The starting design was a 92-residue helical minibinder modelled against dual specificity protein phosphatase 23 from Neoptera.

Target sequence: MSRDDVSHAPFNFSWVVPGKLACTGWPQTQENIQFLADKGITHLVTLSRERRPPFEAIPIGMNWTEIPIEEFEAPTLAEVDRFMDICRRAEVDGGVVCVHCYHGRGRTGVMAACYLVKFQDLAPERAITNLRMMRPGSIETYAQERFVIKYHDALRRK

Starting binder: DRERALEALERVYEEERERARRDYPDVDPDLVDRLARLYYEWLRDFILHIGDVDEEEVRDYYERRQRAAYEYWKEYKKEGDLERFERIMGLR

This is the structural model for those sequences.
């Protein structure tokens, strides 16, 4: 990443799975959205009801979906399943997903950890540990941590 | 504006650190101080990037994050694994 690219990145941007899943805090500006487009992001998923990306800057080729979750709360199983469906469809089309909330830590972290559980077949503790090594401060509440375990258990029942 | 938000953060940091020491007397005071400093640094980085965050938002985030951390601490205290709590929070 060039120095110029870093200056236009949304807060707390990084790859969790290079070329497949990125995480970020709130994309605030047109330049932030352009940065995501330049990184090849084709699917943007907004988890923050309180902060939305600049909708006019989202190019026609970028799919934008909102799955609003209250700050400091865990998602429901249905909300995670919606996110996983987006990721699955993106994989089929050669697309790249970016998920974000306001700070890119709690809500974003839960979704990313669940992604690792499902698509990398990781135990919940390993998914959480790996995510936190890549993105310090991810998964901000005990309820969020416990949800990753719940999701793994739900997957095993299917 | 950013400058106003950073000034608010300085006040909120001191207030929240002192309040946490009073509200959570069972927690090691060094741990309280380290958590307060960690959230100060995170929020400062956030403000420097985002810019204009109002004072009420700074205060609300700090208070809610502190509360979430102490709920976490309570669960790991019950399990007898406070070293794991510190690793989870990025303090070790």
């Amino acid at each position: 990443m060039s120095r110029d690219d870093v200056s236009h990145a949304p807060f707390n941007f990084s790859w969790v799975v290079p070329g497949k899943l990125a995480c970020t805090g709130w994309p605030q500006t047109q330049e932030n959205i352009q940065f995501l487009a330049d990184k090849g992001i084709t699917h943007l998923v907004t988890l923050s009801r309180e902060r939305r990306p600049p909708f006019e800057a989202i190019p026609i080729g970028m799919n934008w979906t909102e799955i609003p979750i209250e700050e400091f709360e865990a998602p429901t199983l249905a909300e995670v399943d919606r996110f996983m469906d987006i990721c699955r469809r993106a994989e089929v089309d050669g697309g790249v997903v970016c998920v974000h909330c306001y700070h890119g830590r709690g809500r974003t972290g839960v979704m990313a950890a669940c992604y690792l559980v499902k698509f990398q077949d990781l135990a919940p503790e390993r998914a959480i540990t790996n995510l936190r090594m890549m993105r310090p401060g991810s998964i901000e509440t005990y309820a969020q941590e416990r949800f990753v375990i719940k999701y793994h258990d739900a997957l095993r029942r299917k | 504006d950013r400058e106003r938000a950073l000034e608010a953060l300085e006040r909120v940091y001191e207030e929240e650190r002192e309040r946490a020491r009073r509200d959570y007397p069972d927690v090691d005071p060094d741990l309280v101080d380290r958590l307060a400093r960690l959230y100060y640094e995170w929020l400062r980085d956030f403000i420097l990037h985002i810019g204009d965050v109002d004072e009420e938002e700074v205060r609300d985030y700090y208070e809610r994050r502190q509360r979430a951390a102490y709920e976490y601490w309570k669960e790991y205290k019950k399990e007898g694994d406070l070293e794991r709590f510190e690793r989870i929070m990025g303090l070790r």

On binder helix 2, Phe46 lay against the target's Phe11, Tyr102 and His103, and His49 hydrogen-bonded to the target backbone. Helix 3 ran from the target's Arg51 past Phe72 and Glu140 to Tyr142 and Glu145, while helix 4 reached target Arg132. All structures and binding effects here are computed estimates, still to be confirmed by experiment. Each variant of the binder was compared with the parent sequence, the best design up to that point.

## Variant 1: positions 43 and 72

Leu43Tyr changed a residue that grazed target His103. Tyr72Met removed a ring that hydrogen-bonded to target Arg132 and Glu145 and touched Glu140, Thr141 and Tyr142. Introducing the pair raised predicted affinity, and both were carried forward.

Tyr43 still only grazed His103. Met72 lay against Thr141 and Tyr142, while binder Tyr76 settled against Glu145 and binder Glu79 hydrogen-bonded to Tyr142. The flexible methionine may have let its neighbors fit more closely.

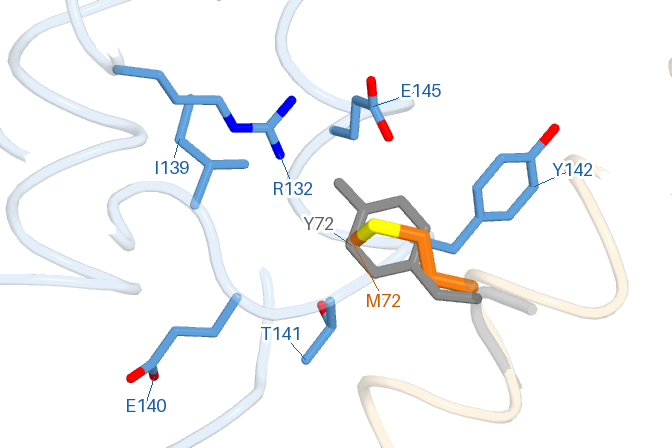
Tyr72Met near target Arg132, Thr141, Tyr142 and Glu145, with the old side chain gray, the new one orange and target residues blue. Dashes in these pictures mark polar contacts in a single prediction; the text follows the consensus of the predictions, so the two can differ.

## Variant 2: positions 76, 79 and 84

Tyr76Phe, Glu79Trp and Arg84Tyr replaced, respectively, a hydrogen bond to target Glu145, another to target Tyr142, and a salt bridge to Glu145. Against the parent sequence, the computed outcome was strongly negative for binding.

Phe76 made only glancing contact, Trp79 had no stable partner, and Tyr84 hydrogen-bonded to target Thr129. Aromatic bulk apparently could not replace the polar links.

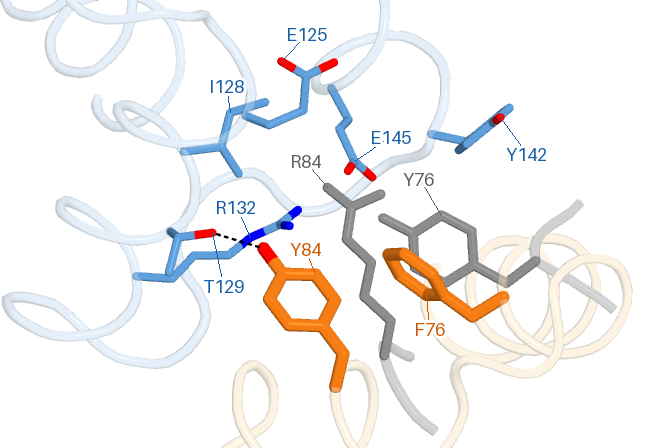
Tyr76Phe and Arg84Tyr near target Thr129, Arg132, Tyr142 and Glu145.

## Variant 3: positions 72, 79 and 88

Met72Arg and Glu79Arg altered two partners of target Tyr142, and Ile88Ala shortened a residue resting on target Arg132. The mutant's predicted binding was greatly diminished.

Arg79 kept the hydrogen bond, and Ala88 made little contact. Arg72 bonded to target Glu145 and nearby backbone but brought positive charge close to Arg132. Binder Tyr61 and Arg65 also lost contacts with target Glu140, so repulsion and rearrangement may have outweighed the new bonds.

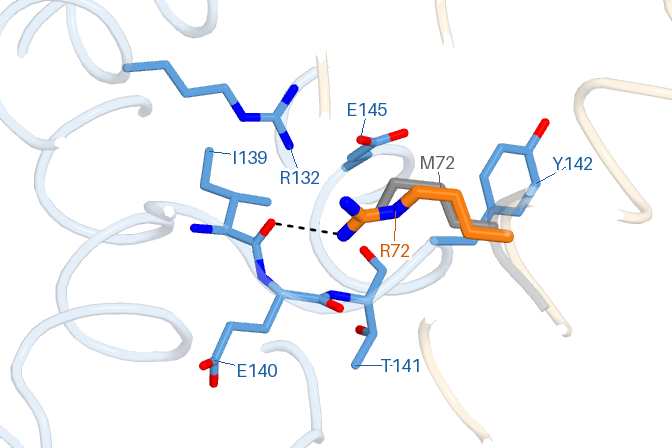
Met72Arg among target Arg132, Ile139, Glu140, Thr141 and Glu145.

## Variant 4: positions 46 and 57

Phe46Trp enlarged the ring lying against target Phe11, Tyr102 and His103. Glu57Asp shortened an acid that paired with target Arg51 and hydrogen-bonded to Tyr102. Together they lowered predicted affinity.

Trp46 kept the same partners. Asp57 retained the salt bridge but lost Tyr102, suggesting that glutamate's extra methylene was needed to reach both.

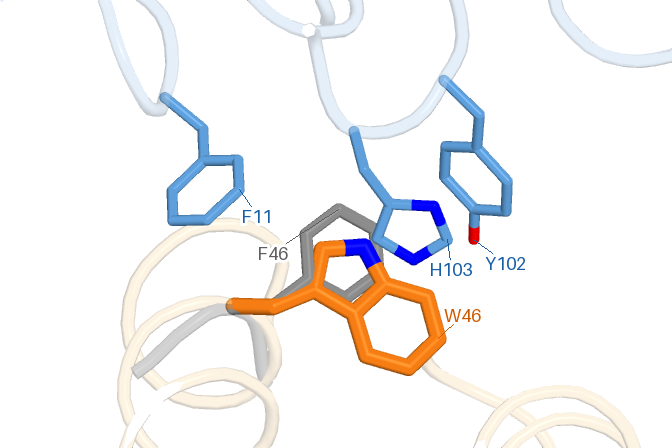
Phe46Trp beside target Phe11, Tyr102 and His103.

## Variant 5: positions 42, 64 and 88

Trp42Arg replaced a ring against target Arg105 and Gly137, Arg64Lys altered a contact with target Phe72, and Ile88Ala trimmed one with target Arg132. The computed outcome was positive for binding, and all three entered the parent sequence.

Lys64 still touched Phe72, Ala88 only brushed the target, and binder Arg65 gained a salt bridge to target Glu71. Arg42 lay against Arg105 despite their like charges. Arginines can stack their flat ends, but these contacts did not clearly explain the gain.

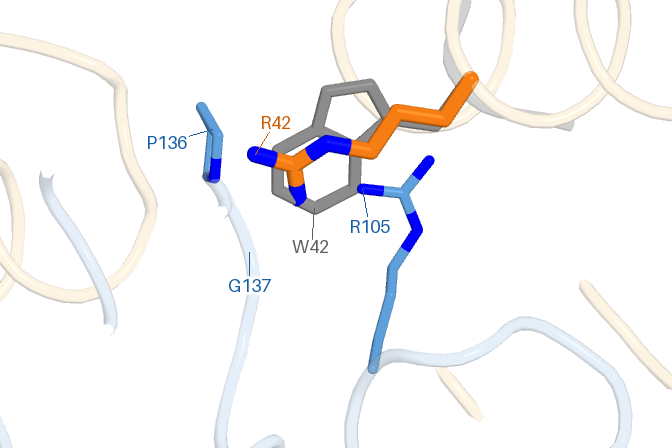
Trp42Arg near target Arg105, Pro136 and Gly137.

## Variant 6: positions 39, 84 and 89

Tyr39Phe and Met89Gln changed residues without stable target contacts, while Arg84Ala removed one that by now only skimmed target Glu125. Predicted binding was enhanced, and all three were kept.

Phe39 and Ala84 stayed clear of the target, and Gln89 grazed its Gly137. Elsewhere, binder Tyr61 met target Glu71 and Phe72, and binder Ala68 met target Thr141, although the Arg65 bridge to Glu71 disappeared. The benefit was probably indirect, through the seating of helix 3.

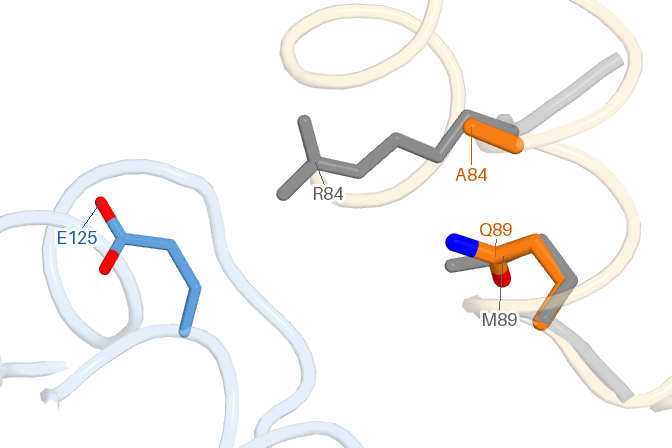
Arg84Ala and Met89Gln, shown with target Glu125.

## Variant 7: positions 42 and 53

Arg42Gln removed the charge beside target Arg105, and Val53Glu put an acid at a loop position that grazed target Tyr102. Introducing them sharply lowered predicted affinity.

The binder adopted a different pose, with Gln42 against target Arg132 and Glu53 lacking a stable partner. Either substitution could have unsettled the original arrangement.

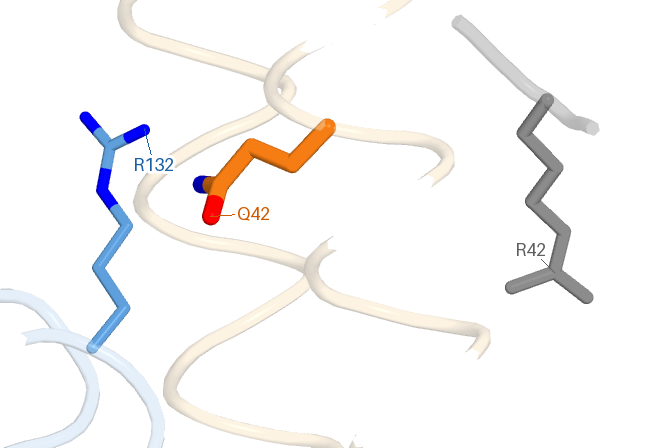
Arg42Gln and target Arg132, with the old binder laid onto the new pose.

## Variant 8: positions 42, 49 and 88

Arg42Gln, beside target Arg105, was combined with Ala88Leu, near target Arg132, and His49Tyr. His49 had hydrogen-bonded to the backbone of target Ala9 and Phe11. The computed outcome was negative for binding.

Gln42 scarcely reached Arg105, whereas Leu88 rested on Arg132. Tyr49 bonded to the backbone of target Val6 and Ala9, and binder Glu57 lost target Tyr102. Removing the like-charge pair brought no evident benefit, perhaps because its contact went too.

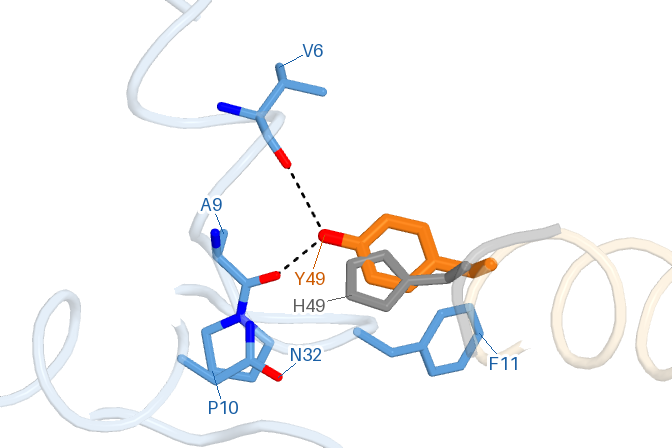
His49Tyr near target Val6, Ala9, Pro10 and Phe11.

## Variant 9: positions 42, 75 and 88

Arg42Ser shortened the neighbor of target Arg105, Glu75Phe changed a residue against target Tyr142, and Ala88Asp altered one brushing target Arg132 and Glu145. The mutant's predicted binding was severely diminished.

Ser42 nearly lost Arg105, and Phe75 stayed against Tyr142. Asp88 paired with Arg132 but approached the like-charged Glu145, which lost contact with binder Met72 and Tyr76. The new salt bridge may have come at its neighbors' expense.

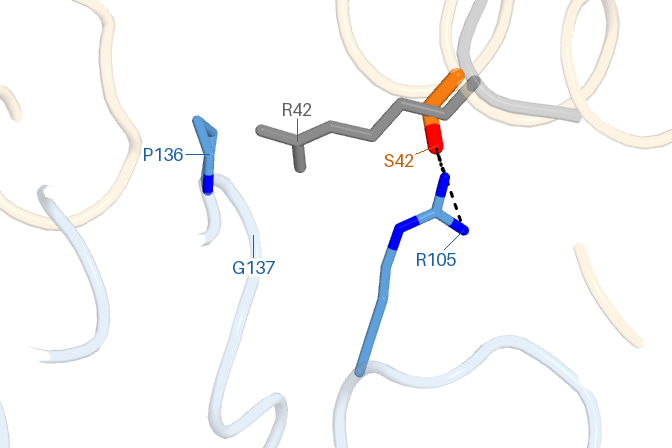
Arg42Ser near target Arg105, Pro136 and Gly137.

## Variant 10: positions 65 and 76

Arg65Tyr replaced a residue that touched target Phe72 and salt-bridged to target Glu140. Tyr76Asp replaced a hydrogen-bond donor to target Glu145. Introducing both greatly lowered predicted affinity.

The pose changed, leaving Tyr65 against target Thr129, Arg132 and Met133, and Asp76 without a stable contact. Helix 3 had probably lost two anchors, and an acid would be a poor partner for Glu145.

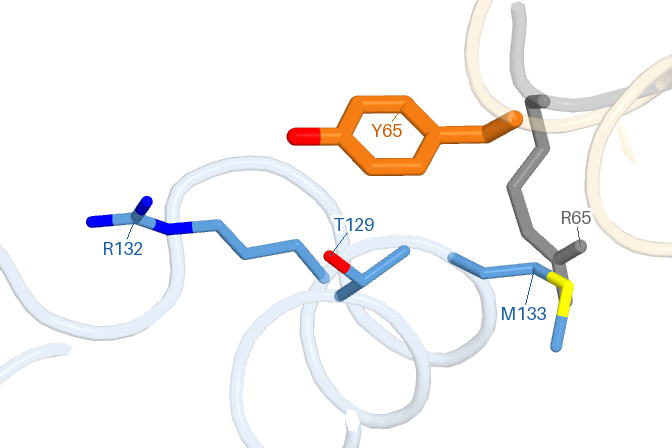
Arg65Tyr near target Thr129, Arg132 and Met133, with the old binder laid onto the new pose.

## Variant 11: positions 49, 50 and 64

His49Tyr altered the link to the backbone of target Ala9 and Phe11, Ile50Leu a contact with target Gln28, and Lys64Arg one with target Phe72. The computed outcome was essentially flat for binding, and the parent sequence stayed.

Tyr49 now hydrogen-bonded to target Trp26, Gln28 and Asn32. Leu50 lay against target Trp26 and Tyr102, and Arg64 bonded to the backbone of target Glu71. The new contacts seemingly just balanced those surrendered.

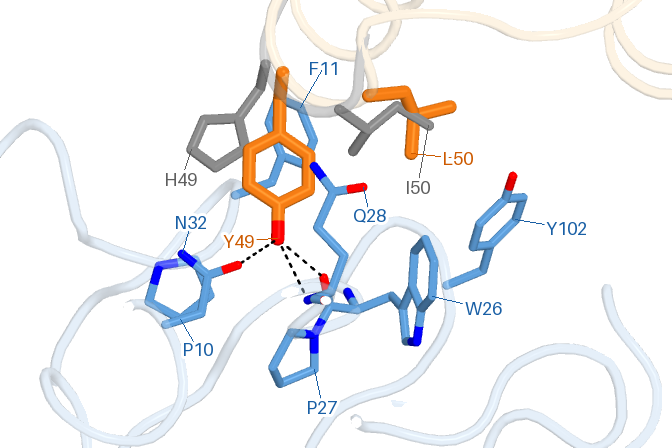
His49Tyr and Ile50Leu among target Phe11, Trp26, Gln28, Asn32 and Tyr102.

## Variant 12: positions 49, 75 and 88

His49Gln replaced the ring against target Pro10 and Phe11, Glu75Asp shortened the acid on target Tyr142, and Ala88Gly removed a methyl near target Arg132. Predicted binding was diminished.

Gln49 lost Pro10 and the hydrogen bond to Phe11, Asp75 came near the like-charged target Glu145, and binder Glu79 lost its bond to Tyr142. Gly88 made little contact and, as a glycine, may also have loosened its helix.

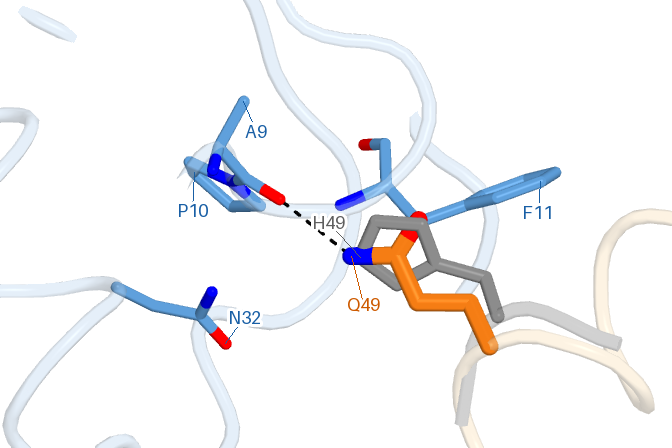
His49Gln near target Ala9, Pro10 and Phe11.

## Variant 13: positions 61, 68 and 75

Tyr61His changed a ring against target Glu71, Phe72 and His103. Ala68Arg and Glu75Asp altered residues touching target Thr141 and Tyr142, respectively. Introducing the three lowered predicted affinity.

Those contacts all survived, while His61 added a hydrogen bond to Glu71 and Arg68 one to the Phe72 backbone. The contacts therefore left the decline unexplained.

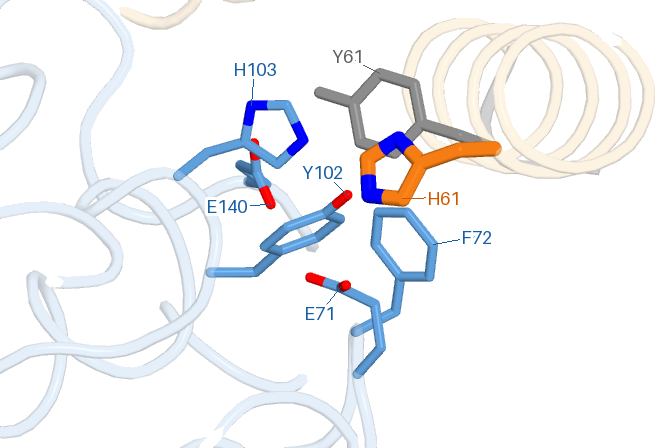
Tyr61His beside target Glu71, Phe72 and His103.

## Variant 14: positions 46 and 75

Phe46Ile removed the ring against target Phe11, Tyr102 and His103, and Glu75Arg reversed the charge beside target Tyr142. The computed outcome was negative for binding.

Arg75 still touched Tyr142, but Ile46 lost Tyr102, and binder Glu57 no longer rested against it. A branched side chain probably fitted this aromatic patch less well than a flat ring.

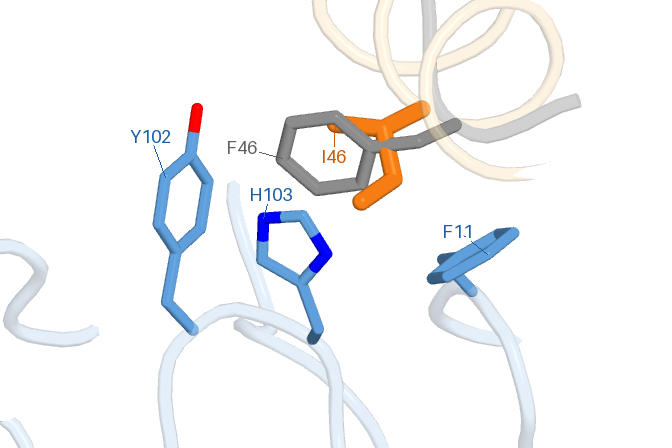
Phe46Ile beside target Phe11, Tyr102 and His103.

## Variant 15: positions 49, 57 and 64

His49Met, Glu57Trp and Lys64Trp replaced residues that engaged, respectively, the target's Ala9 to Phe11 stretch, its Arg51 and Tyr102, and its Phe72. The mutant's predicted binding was drastically diminished.

The complex could not be modelled reliably, so new contacts were unknown. Losing two polar anchors while adding two bulky rings was a plausible cause.

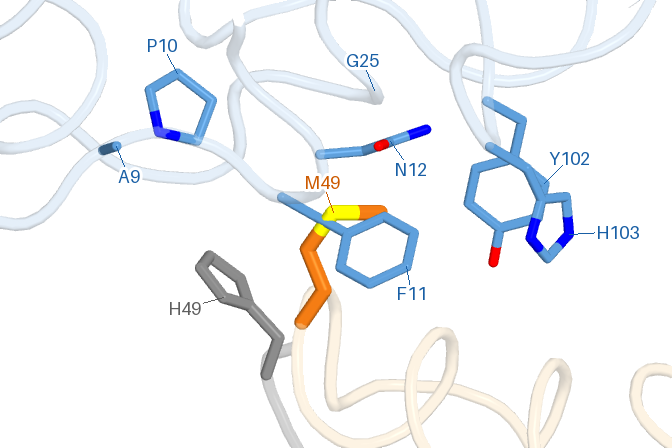
His49Met near target Ala9, Pro10 and Phe11, with the variant laid onto the earlier design's pose.

## Variant 16: positions 57, 65 and 88

Glu57Tyr and Arg65Val replaced the salt-bridge partners of target Arg51 and Glu140, and Ala88Tyr enlarged a residue near target Arg132. Introducing them lowered predicted affinity.

Tyr57 hydrogen-bonded to target Glu71 and His103, Val65 kept only target Phe72, and Tyr88 met target Thr129, Arg132 and Gly137. These additions apparently failed to repay the lost bridges and weakened contacts around target Tyr142.

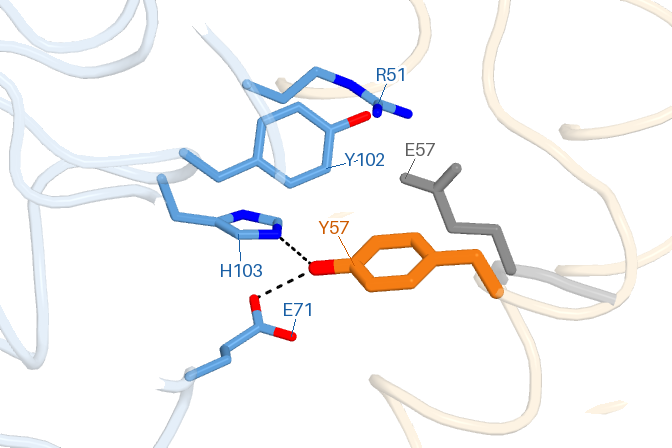
Glu57Tyr among target Arg51, Glu71, Tyr102 and His103.

## Variant 17: positions 46, 57 and 65

Phe46Ile and Glu57Lys changed two partners of target Tyr102, the latter also paired with target Arg51. Arg65Lys altered the partner of target Glu140. The computed outcome was strongly negative for binding.

Lys65 kept its salt bridge, but Ile46 lost Tyr102 and binder His49 lost its backbone hydrogen bonds. Lys57 faced Arg51, likely turning attraction into repulsion.

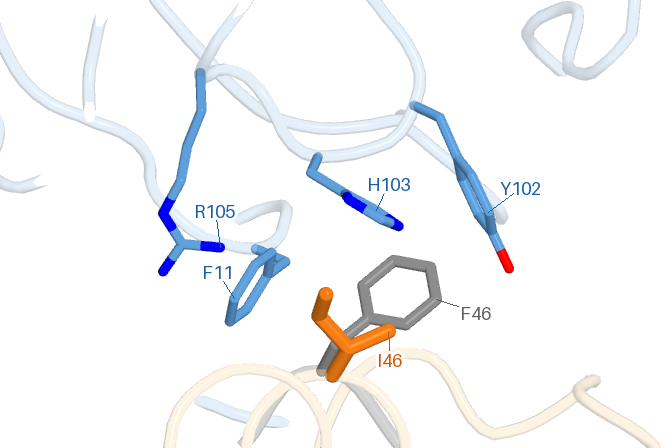
Phe46Ile near target Phe11, Tyr102, His103 and Arg105.

## Variant 18: positions 46 and 65

Phe46Tyr added a hydroxyl to the ring against target Phe11, Tyr102 and His103. Arg65Phe replaced the residue spanning target Phe72 and Glu140. Predicted binding was diminished.

Tyr46 kept its partners, but Phe65 only skimmed Phe72 and could not form the salt bridge, the most visible candidate for the loss.

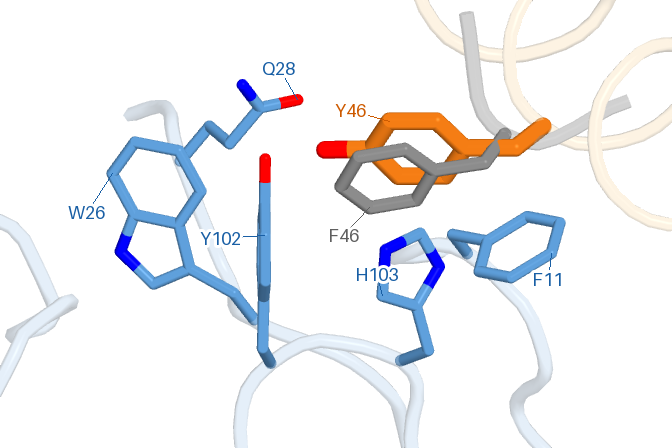
Phe46Tyr near target Phe11, Tyr102 and His103.

## The resulting design

Variant 6 was the best overall, with a confidently modelled interface and far better predicted binding than the start. It carried Tyr39Phe, Trp42Arg, Leu43Tyr, Arg64Lys, Tyr72Met, Arg84Ala, Ile88Ala and Met89Gln.

Final binder: DRERALEALERVYEEERERARRDYPDVDPDLVDRLARLFYERYRDFILHIGDVDEEEVRDYYEKRQRAAYEMWKEYKKEGDLEAFERAQGLR

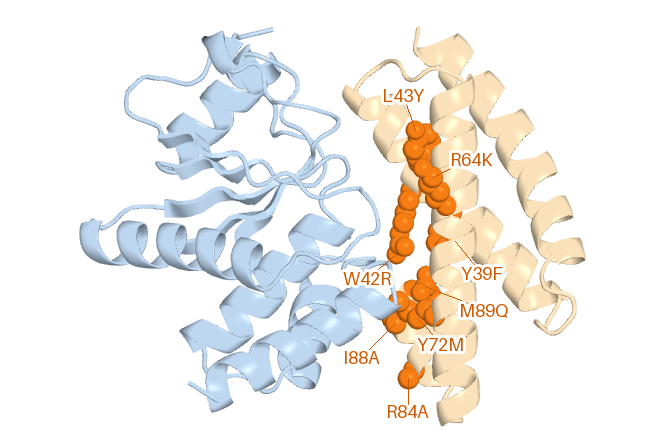
The final complex, with the target pale blue, the binder pale orange and side chains differing from the start as orange spheres.

Because substitutions always came in groups, preferences at single positions remained inferences. On helix 2, the predictions favored phenylalanine at 46 against the target's Phe11, Tyr102 and His103, and arginine at 42 alongside its Arg105. Position 49 suited a ring that could hydrogen-bond to backbone, either histidine or, in one combination, tyrosine.

On helix 3, they favored glutamate at 57 for target Arg51 and Tyr102, tyrosine at 61 and lysine or arginine at 64 against target Phe72, and arginine at 65 for target Glu140. Around the target's Thr141, Tyr142 and Glu145, they favored small Ala68, flexible, uncharged Met72, the hydroxyl-bearing Tyr76, and glutamates at 75 and 79. Alanine sufficed at 84 and 88.

The predictions argued against replacing polar anchors with hydrophobic bulk, shortening or reversing the acid at 57, and adding charge at 72 or 88, where the target's Arg132 and Glu145 lay so close that attracting one risked repelling the other.